The target is a bacterial deazaflavin-dependent oxidoreductase of the nitroreductase family.

Target sequence: MAAWDDEVIEEFRAGEGRVGGPFAGYDLLLLTTIGAKSGLPHTKPVMYRRDGDRLVIVASNAGAPRNPAWFHNLRAHPAVTVQVGVELFEADAEVIEPGPERDRLHAAMVAILPALAEYEHTAGRAVPVVALTRRPVGDAG

Starting nanobody (VHH) binder, numbered sequentially rather than by an antibody scheme: QVQLVESGGGLVQAGGSLRLSCAASGFTIIFDNTAWYRQAPGKEREWVAAILAETLEEKYADSVKGRFTISRDNAKNTVYLQMNSLKPEDTAVYYCYVDAEESYWGQGTQVTVSA

Modelled complex:
């Protein structure tokens, strides 16, 4: 049997971004990062929220003390691939610096992920907030 | 070493209740997705209930909503499935599942619901 991530990714791609079972009803994107050590692509389904033209994700790792692997990967290689629904595109990842913008985005994420309000306390670390900005498609095609 | 051990299965009359337990050792389940699956004879395994680590929400298959409750006790590192209003079609081997860095399955516990 495939791991849950693999099953979710397969279902996501087959269902135009919709998934069933335990993940039904969540807004998910597929984030593909380049492994910081391996140089190989790694794809993970991640909850997100739209903020204007940006997609916002948080490195909560369910309150675990370590950041998720995809966070370390995108710090090393900020050019990532994102799939939302049927759209697959390249994006630039930006770790949002501490300050009012980080706080606003964090609060917006708490609105869809209430557990996030507790995770910085539980994890004993700041939970990084990451914005994904879609790269424009080239004119020449 | 990681282990998941189910208990609490058995024979029960329709309308009855059972509580399944799944004790985890070798890791802490609080940070991982946890679930119950079941497999009836001659059928494919199906998802029954889950607690999602990221959201802490309890999720249920339509066939068990309102009758089954998943929970966990972090201090005991244990996941539970309270099964009420049992029906003969709930007869199956029930498996505990944890979706950590690797997928971990328990050995299964038989639940048999007689008419």
């Amino acid at each position: 049997m495939a791991a849950w991530d693999d099953e979710v990714i397969e279902e996501f791609r087959a269902g135009e971004g919709r998934v069933g079972g335990p993940f039904a009803g969540y807004d998910l994107l597929l984030l593909t990062t380049i492994g910081a050590k391996s140089g190989l692509p790694h794809t993970k389904p991640v909850m997100y929220r739209r903020d204007g033209d940006r997609l916002v994700i948080v490195a909560s790792n369910a309150g675990a003390p370590r950041n998720p692997a995809w966070f370390h990967n995108l710090r090393a290689h900020p050019a990532v691939t994102v799939q939302v629904g049927v759209e697959l595109f390249e994006a630039d990842a930006e770790v949002i610096e501490p300050g009012p913008e980080r706080d606003r985005l964090h609060a917006a994420m708490v609105a869809i992920l209430p557990a996030l309000a507790e995770y910085e306390h539980t994890a004993g670390r700041a939970v990084p907030v990451v914005a994904l900005t879609r790269r424009p498609v080239g004119d020449a095609g | 070493q990681v282990q998941l051990v189910e208990s609490g299965g058995g024979l029960v009359q329709a309308g009855g209740s059972l509580r399944l337990s799944c004790a985890a050792s070798g890791f802490t389940i609080i940070f991982d997705n946890t679930a119950w699956y079941r497999q009836a004879p001659g059928k494919e395994r199906e998802w029954v209930a889950a607690i999602l680590a990221e959201t802490l929400e309890e999720k249920y298959a339509d066939s068990v909503k309102g009758r089954f409750t998943i929970s966990r006790d972090n201090a005991k590192n244990t996941v539970y499935l309270q099964m009420n209003s049992l029906k003969p079609e709930d007869t199956a081997v029930y498996y505990c599942y944890v979706d950590a860095e690797e997928s971990y399955w328990g050995q299964g516990t038989q639940v048999t619901v007689s008419a």

All structures and binding outcomes here are computed predictions, and none comes from an experiment.

Trial 1 is Leu52Ile, in the binder's CDR2, where the leucine lies against target Trp4, Pro22, Phe23 and Tyr26. Predicted affinity is higher, and the variant becomes the incumbent, the best design so far and the base for the next mutation. Ile52 gives up Trp4 but keeps the rest of this patch, while binder Lys59 gains contact with target Tyr26. The two isomers are similarly hydrophobic, so the advantage probably lies in shape: branching nearer the backbone may fit these rings better.

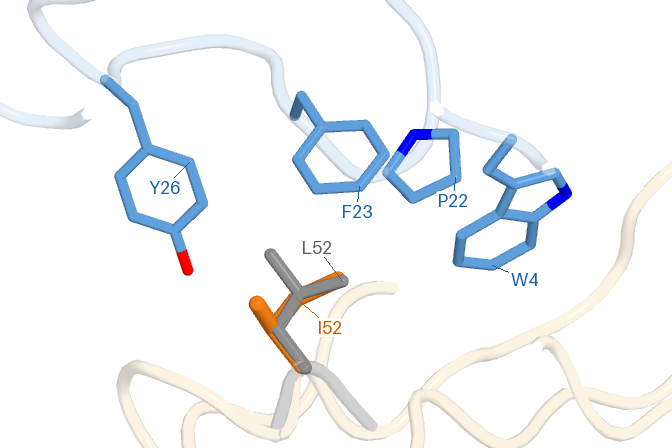
Leu52Ile, with the old side chain in gray, the new one in orange, and target Trp4, Pro22, Phe23 and Tyr26 in blue. The close-ups each come from a single predicted structure, whose polar contacts are dashed; the text counts only contacts that most of the models share.

Trial 2 is Asn33Glu/Asp99Ile. Binder Asn33 in CDR1 and Asp99 in CDR3 both touch target Trp4, and Asp99 also hydrogen-bonds to its backbone. Computed binding goes down sharply, and the incumbent stays. The variant cannot be placed reliably on the target, so its contacts are unknown. A new charge beside the indole ring and the removal of a hydrogen-bonding group are both plausible costs, which this pair cannot separate.

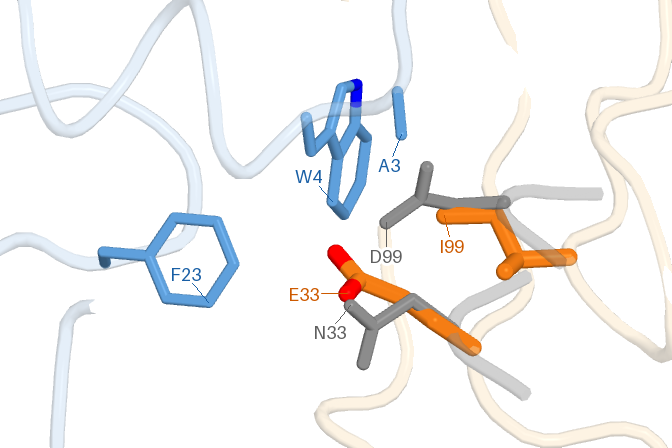
Asn33Glu/Asp99Ile laid onto the earlier design's pose, with target Ala3, Trp4 and Phe23.

Trial 3 makes Glu54Leu in CDR2. The glutamate hydrogen-bonds to target Ser60 and the backbone of Ala62, touches Leu113, and bonds through its own backbone to Tyr119. Predicted affinity is lower, so the mutation is dropped. Leu54 keeps the backbone bond and rests against target Met47 and Leu113, but the bonds to Ser60 and Ala62 are gone, and binder Thr55 loses its contact with Met47. In this pose, the new nonpolar contact seems not to repay those losses.

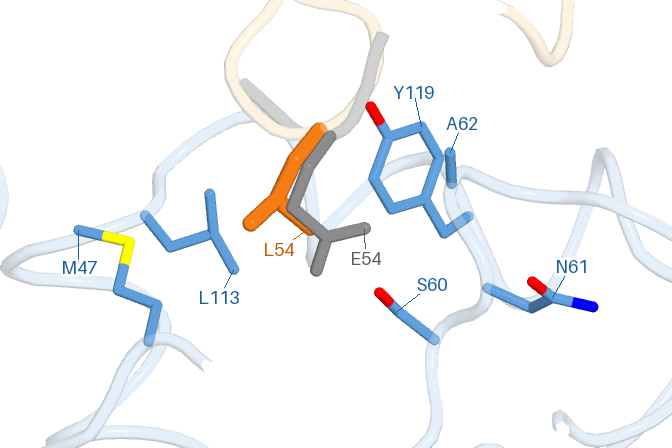
Glu54Leu among target Met47, Ser60, Ala62, Leu113 and Tyr119.

Trial 4 is Phe31Trp/Ser103Asn. In CDR1, Phe31 leans on the target loop formed by Gly63, Ala64 and Pro65, while Ser103 in CDR3 only grazes target Ala2 and Ala3. The pair gives far lower predicted affinity and is discarded. No dependable bound structure emerges. The larger indole may be hard to accommodate against the loop, although an effect of Asn103 cannot be excluded.

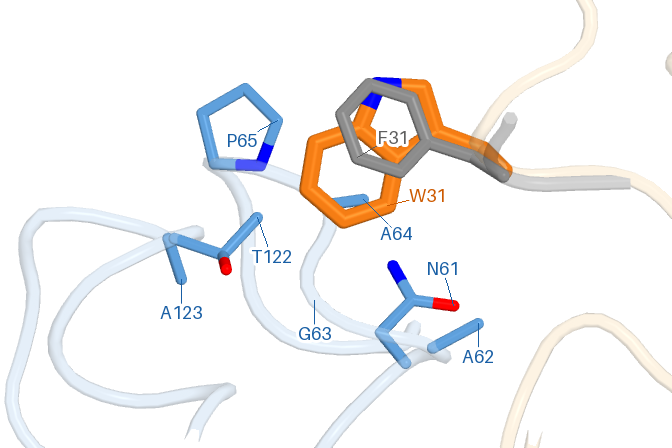
Phe31Trp superimposed on the earlier design's pose, near target Asn61 through Pro65, Thr122 and Ala123.

Trial 5, Phe31Leu/Leu56Tyr, replaces the same phenylalanine along with a CDR2 leucine that touches target Ala115. Computed binding goes down steeply, leaving the incumbent in place. The modelled complex is too uncertain to read for contacts. Leucine lacks the flat face that Phe31 offers the target loop, and tyrosine may be too bulky beside Ala115, so either mutation could be responsible.

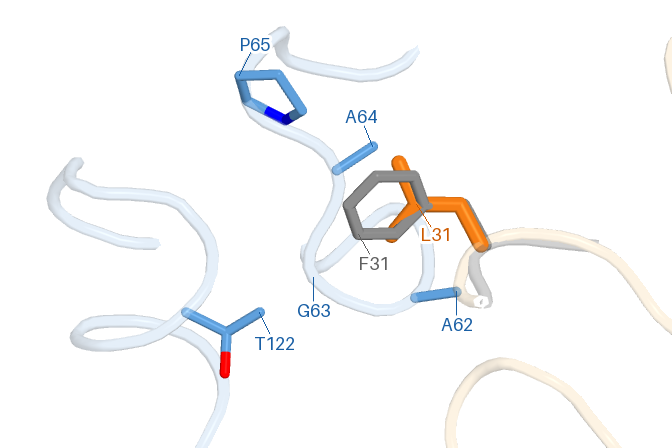
Phe31Leu overlaid on the earlier design's pose, with target Ala62 through Pro65 and Thr122.

Trial 6 is Asp32Leu/Tyr97Phe. Asp32 in CDR1 has no persistent partner on the target, and Tyr97 in CDR3 sits against target Trp4. Computed binding goes up, and both mutations enter the incumbent. Phe97 stays on Trp4, and Leu32 likewise finds no lasting partner. Binder Glu54 now touches target Ala62 without the hydrogen bond and leaves Leu113, while binder Phe31 leaves target Pro65. These contacts do not explain the gain, and this trial alone cannot assign it to either mutation.

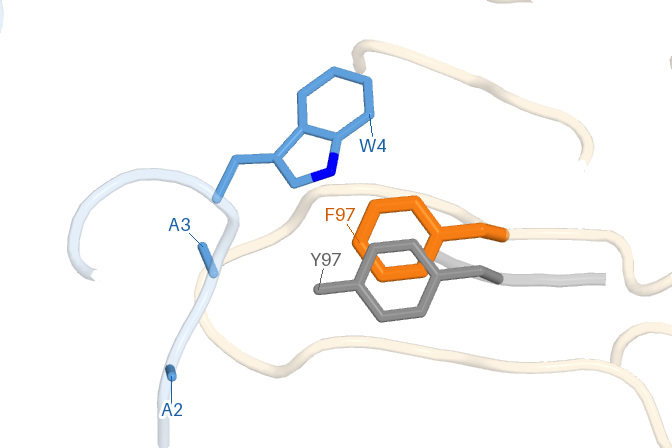
Tyr97Phe beside target Ala2, Ala3 and Trp4.

Trial 7 is Glu54Gln. At this stage the binder's glutamate hydrogen-bonds to target Ser60 and touches Ala62. Predicted affinity is essentially unchanged, and the incumbent keeps Glu54. The glutamine makes neither contact, though its backbone bonds to target Tyr119. This suggests that the negative charge and the Ser60 bond are dispensable here, or that the backbone bond makes up for them.

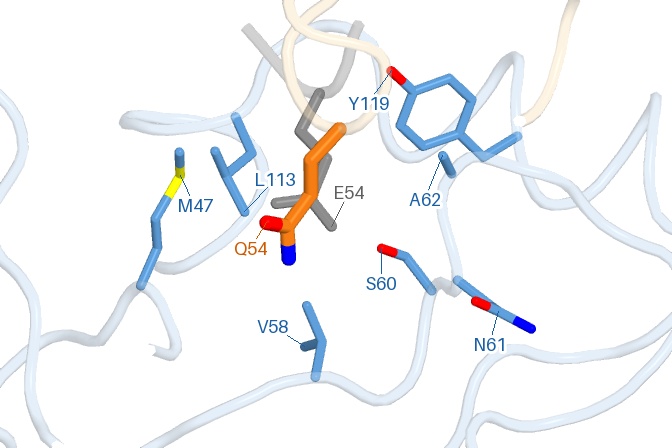
Glu54Gln with target Met47, Ser60, Asn61, Ala62, Leu113 and Tyr119.

Trial 8 changes adjacent CDR2 residues with Glu54Thr/Thr55Leu. Glu54 meets target Ser60 and Ala62, while Thr55 hydrogen-bonds to target Tyr26 and nestles against it and Met47. Predicted affinity is much lower, and neither mutation is kept. The variant has no trustworthy placement. Leucine cannot replace the hydroxyl of Thr55 and needs more room, which may disrupt the fit at Tyr26, but the shorter, branched residue at 54 could also contribute.

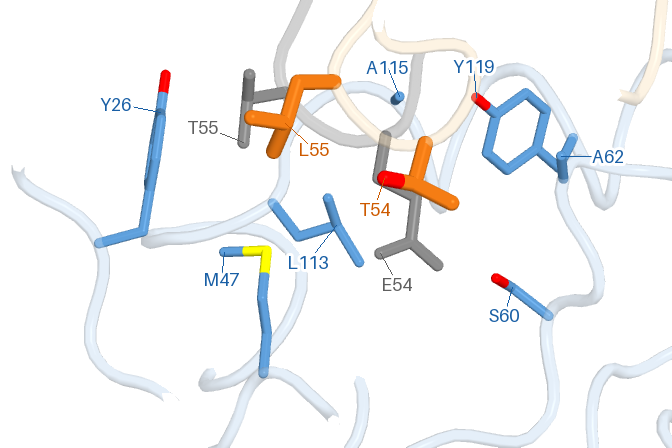
Glu54Thr/Thr55Leu with target Tyr26, Met47, Ser60, Ala62, Leu113 and Tyr119.

Trial 9, Phe97Tyr, restores the hydroxyl to the binder ring that contacts target Trp4. Computed binding holds about level, so Phe97 remains. Tyr97 keeps the ring contact and adds a hydrogen bond to the Trp4 backbone, perhaps worth no more than the water it displaces. Since either ring serves, the gain in trial 6 probably comes from Asp32Leu, possibly through an effect on the shape of CDR1.

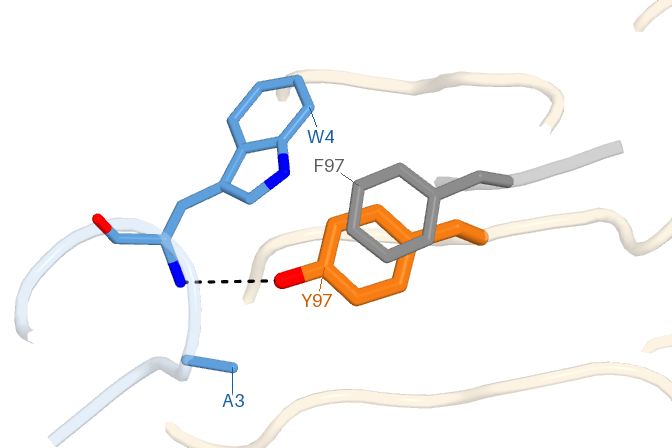
Phe97Tyr next to target Ala3 and Trp4.

Trial 10 is the reversion Ile52Leu, removing the isoleucine that rests on target Pro22, Phe23 and Tyr26. Computed binding goes down, and Ile52 stays. Leucine touches the same residues and reaches target Trp4 again. Binder Phe31 regains target Pro65 and binder Glu54 its bond to target Ala62, but binder Glu57 no longer lies against target Tyr26. The result agrees with trial 1 and suggests that fit around Tyr26 matters more than a longer list of neighbors.

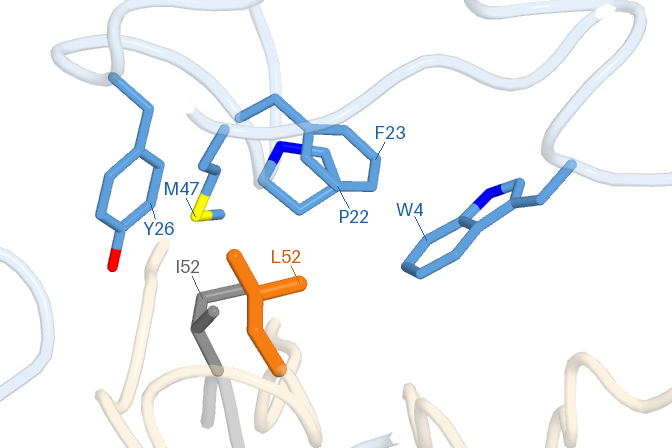
Ile52Leu with target Trp4, Pro22, Phe23, Tyr26 and Met47.

Trial 11 is Ile52Thr/Glu54Asp, shortening both the binder side chain on target Pro22, Phe23 and Tyr26 and the one that reaches target Ser60 and Ala62. The outcome is a large fall in predicted affinity, and the incumbent stands. The bound arrangement is unresolved. Threonine keeps isoleucine's branching but brings a hydroxyl and less carbon to a hydrophobic patch, while aspartate may fall short of Ser60. Their separate effects are unknown.

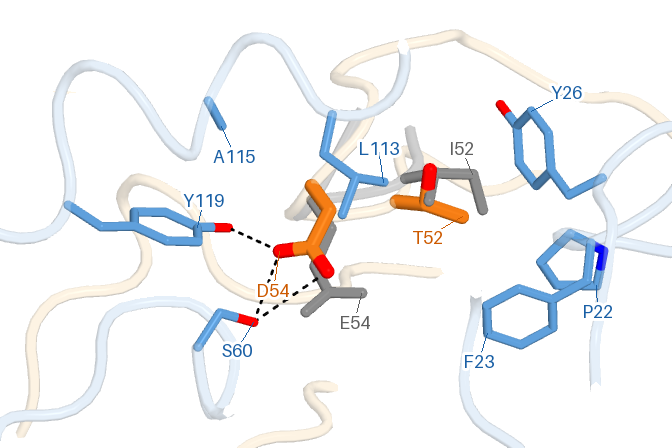
Ile52Thr/Glu54Asp with target Pro22, Phe23, Tyr26, Ser60, Leu113 and Tyr119.

Trial 12 is Ile52Lys/Thr55Asn. Both original residues touch target Tyr26, with Ile52 also on Pro22 and Phe23, and Thr55 adding a hydrogen bond to Tyr26 and contact with target Met47. Computed binding goes down by a wide margin, and the pair is set aside. There is no credible pose to inspect. Burying a lysine charge among nonpolar rings would probably be costly, and asparagine lacks threonine's methyl group, but neither mutation is tested alone.

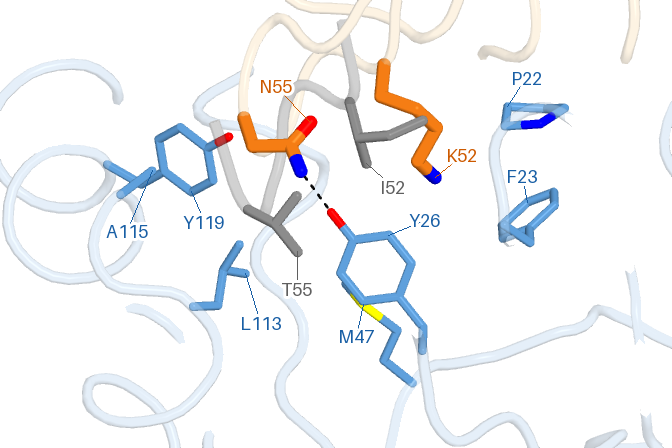
Ile52Lys/Thr55Asn near target Pro22, Phe23, Tyr26, Met47 and Leu113.

Trial 13 is Glu54Leu/Glu102Gly. Binder Glu54 still engages target Ser60 and Ala62, whereas Glu102 in CDR3 makes no sustained contact. Predicted affinity is higher, and this variant becomes the incumbent. Leu54 settles against target Leu113, Ala115 and Tyr119, with a main-chain hydrogen bond to the backbone of Ala115, and Gly102 has no regular partner. CDR1 contacts shift too: binder Phe31 trades target Gly63 for Glu118 and Tyr119, and binder Leu32 meets target Ala62.

Glu54Leu alone lowers computed binding in trial 3, so context appears to matter. Gly102, which removes a charge and adds flexibility, or the previously acquired Leu32 and Phe97, may let the loops seat against the target helix that carries Ala115 and Tyr119. Neither new mutation can take sole credit.

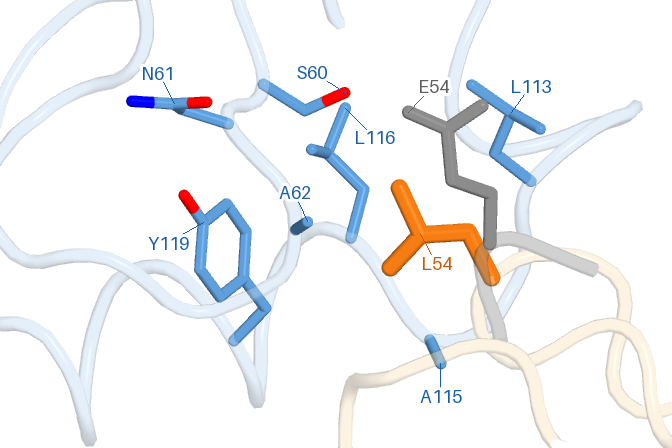
Glu54Leu with target Ser60, Ala62, Leu113, Ala115, Leu116 and Tyr119.

Trial 14 is Ile52Leu/Ala100Phe. Ile52 covers target Pro22, Phe23 and Tyr26, and Ala100 in CDR3 just brushes target Ala62. With both mutations, predicted affinity is lower, and the incumbent is retained. Leu52 keeps the same partners, Phe100 reaches target Ala64 and Pro65, and binder Leu32 moves to Ala64 as binder Ala53 takes up Ala62. Binder Lys59 loses both its bond to the target Pro22 backbone and its contact with Tyr26. Given the earlier comparisons, Leu52 is a likely contributor, while the effect of Phe100 remains open.

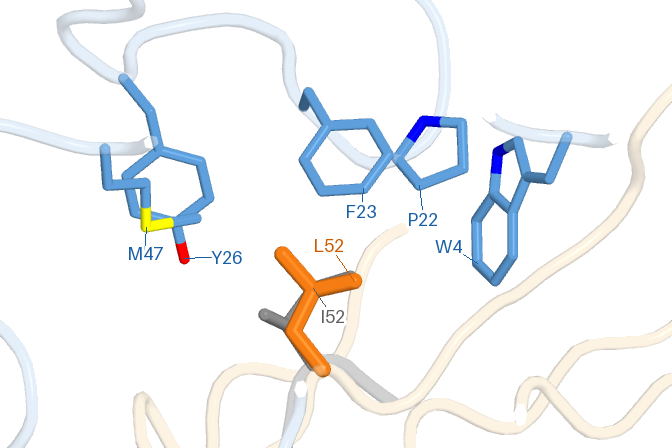
Ile52Leu facing target Trp4, Pro22, Phe23, Tyr26 and Met47.

Trial 15 makes Ile52Leu alone, at the same contact with target Pro22, Phe23 and Tyr26. Computed binding goes down, so isoleucine is kept. Leu52 adds target Trp4, binder Leu54 adds target Leu116, and binder Leu32 shifts from target Ala62 to Ala64. However, hydrogen bonds are lost from binder Lys59 to the target Pro22 backbone and from binder Glu101 to target Asn61. Leucine is therefore unfavorable without Phe100 too, probably because its shape alters how the surrounding interface sits.

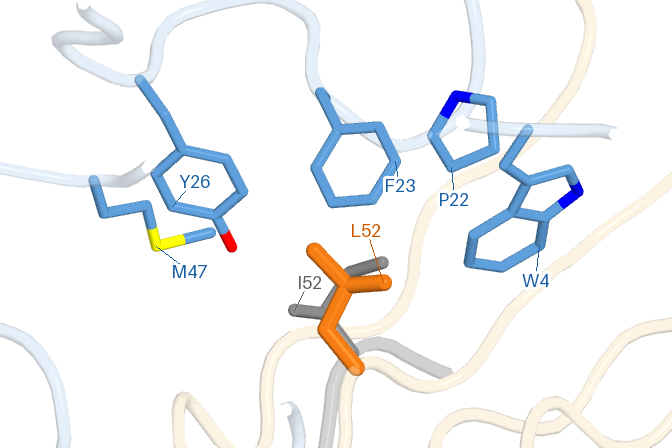
Ile52Leu shown against target Trp4, Pro22, Phe23, Tyr26 and Met47.

The best design overall is the incumbent from trial 13, carrying Asp32Leu/Leu52Ile/Glu54Leu/Tyr97Phe/Glu102Gly. Its predicted affinity is far higher than that of the starting nanobody, and its interface is modelled with confidence.

Final sequence: QVQLVESGGGLVQAGGSLRLSCAASGFTIIFLNTAWYRQAPGKEREWVAAIIALTLEEKYADSVKGRFTISRDNAKNTVYLQMNSLKPEDTAVYYCFVDAEGSYWGQGTQVTVSA

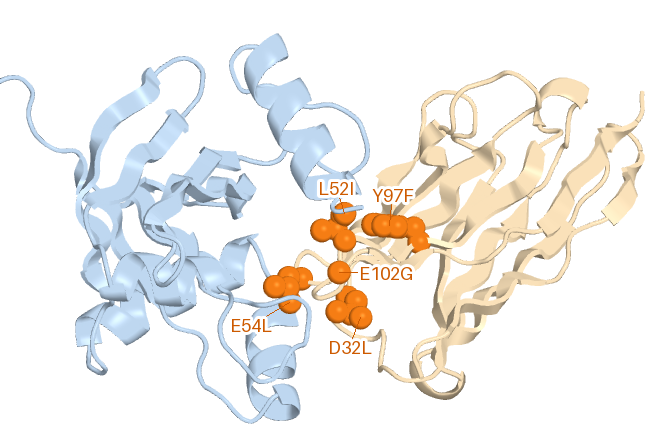
The whole final complex, with the target in pale blue, the binder in pale orange and side chains that differ from the start as orange spheres.

The predictions favor a binder whose CDR2 presents well-fitted aliphatic side chains alongside hydrogen-bonding ones. The clearest preference is isoleucine over leucine at binder position 52, against target Pro22, Phe23 and Tyr26. Around it, binder Thr55 and Glu57 bond to target Tyr26, Lys59 bonds to the target backbone at Pro22 and Ala24, and framework Trp47 covers target Gly21 and Pro22. Binder Leu54, Leu56 and Phe31 supply nonpolar surface to the target stretch from Leu113 to Thr122, though Leu54 is favored only in the design that also has Leu32, Phe97 and Gly102. At binder position 32, leucine appears preferable to aspartate.

Target Trp4 is the other apparent anchor, enclosed by binder Asn33, Ala35, Tyr37, Asp99 and an aromatic ring at 97, where phenylalanine and tyrosine do about equally well. Binder Glu101 adds a salt bridge to target Arg66 and a hydrogen bond to Asn61, although, like several of these residues, it is never varied. The predictions argue against polar or charged residues at binder position 52, and for caution in replacing Phe31, Thr55 or the Asn33 and Asp99 pair. Those warnings rest on double mutations, so they identify combinations to avoid more firmly than individual substitutions.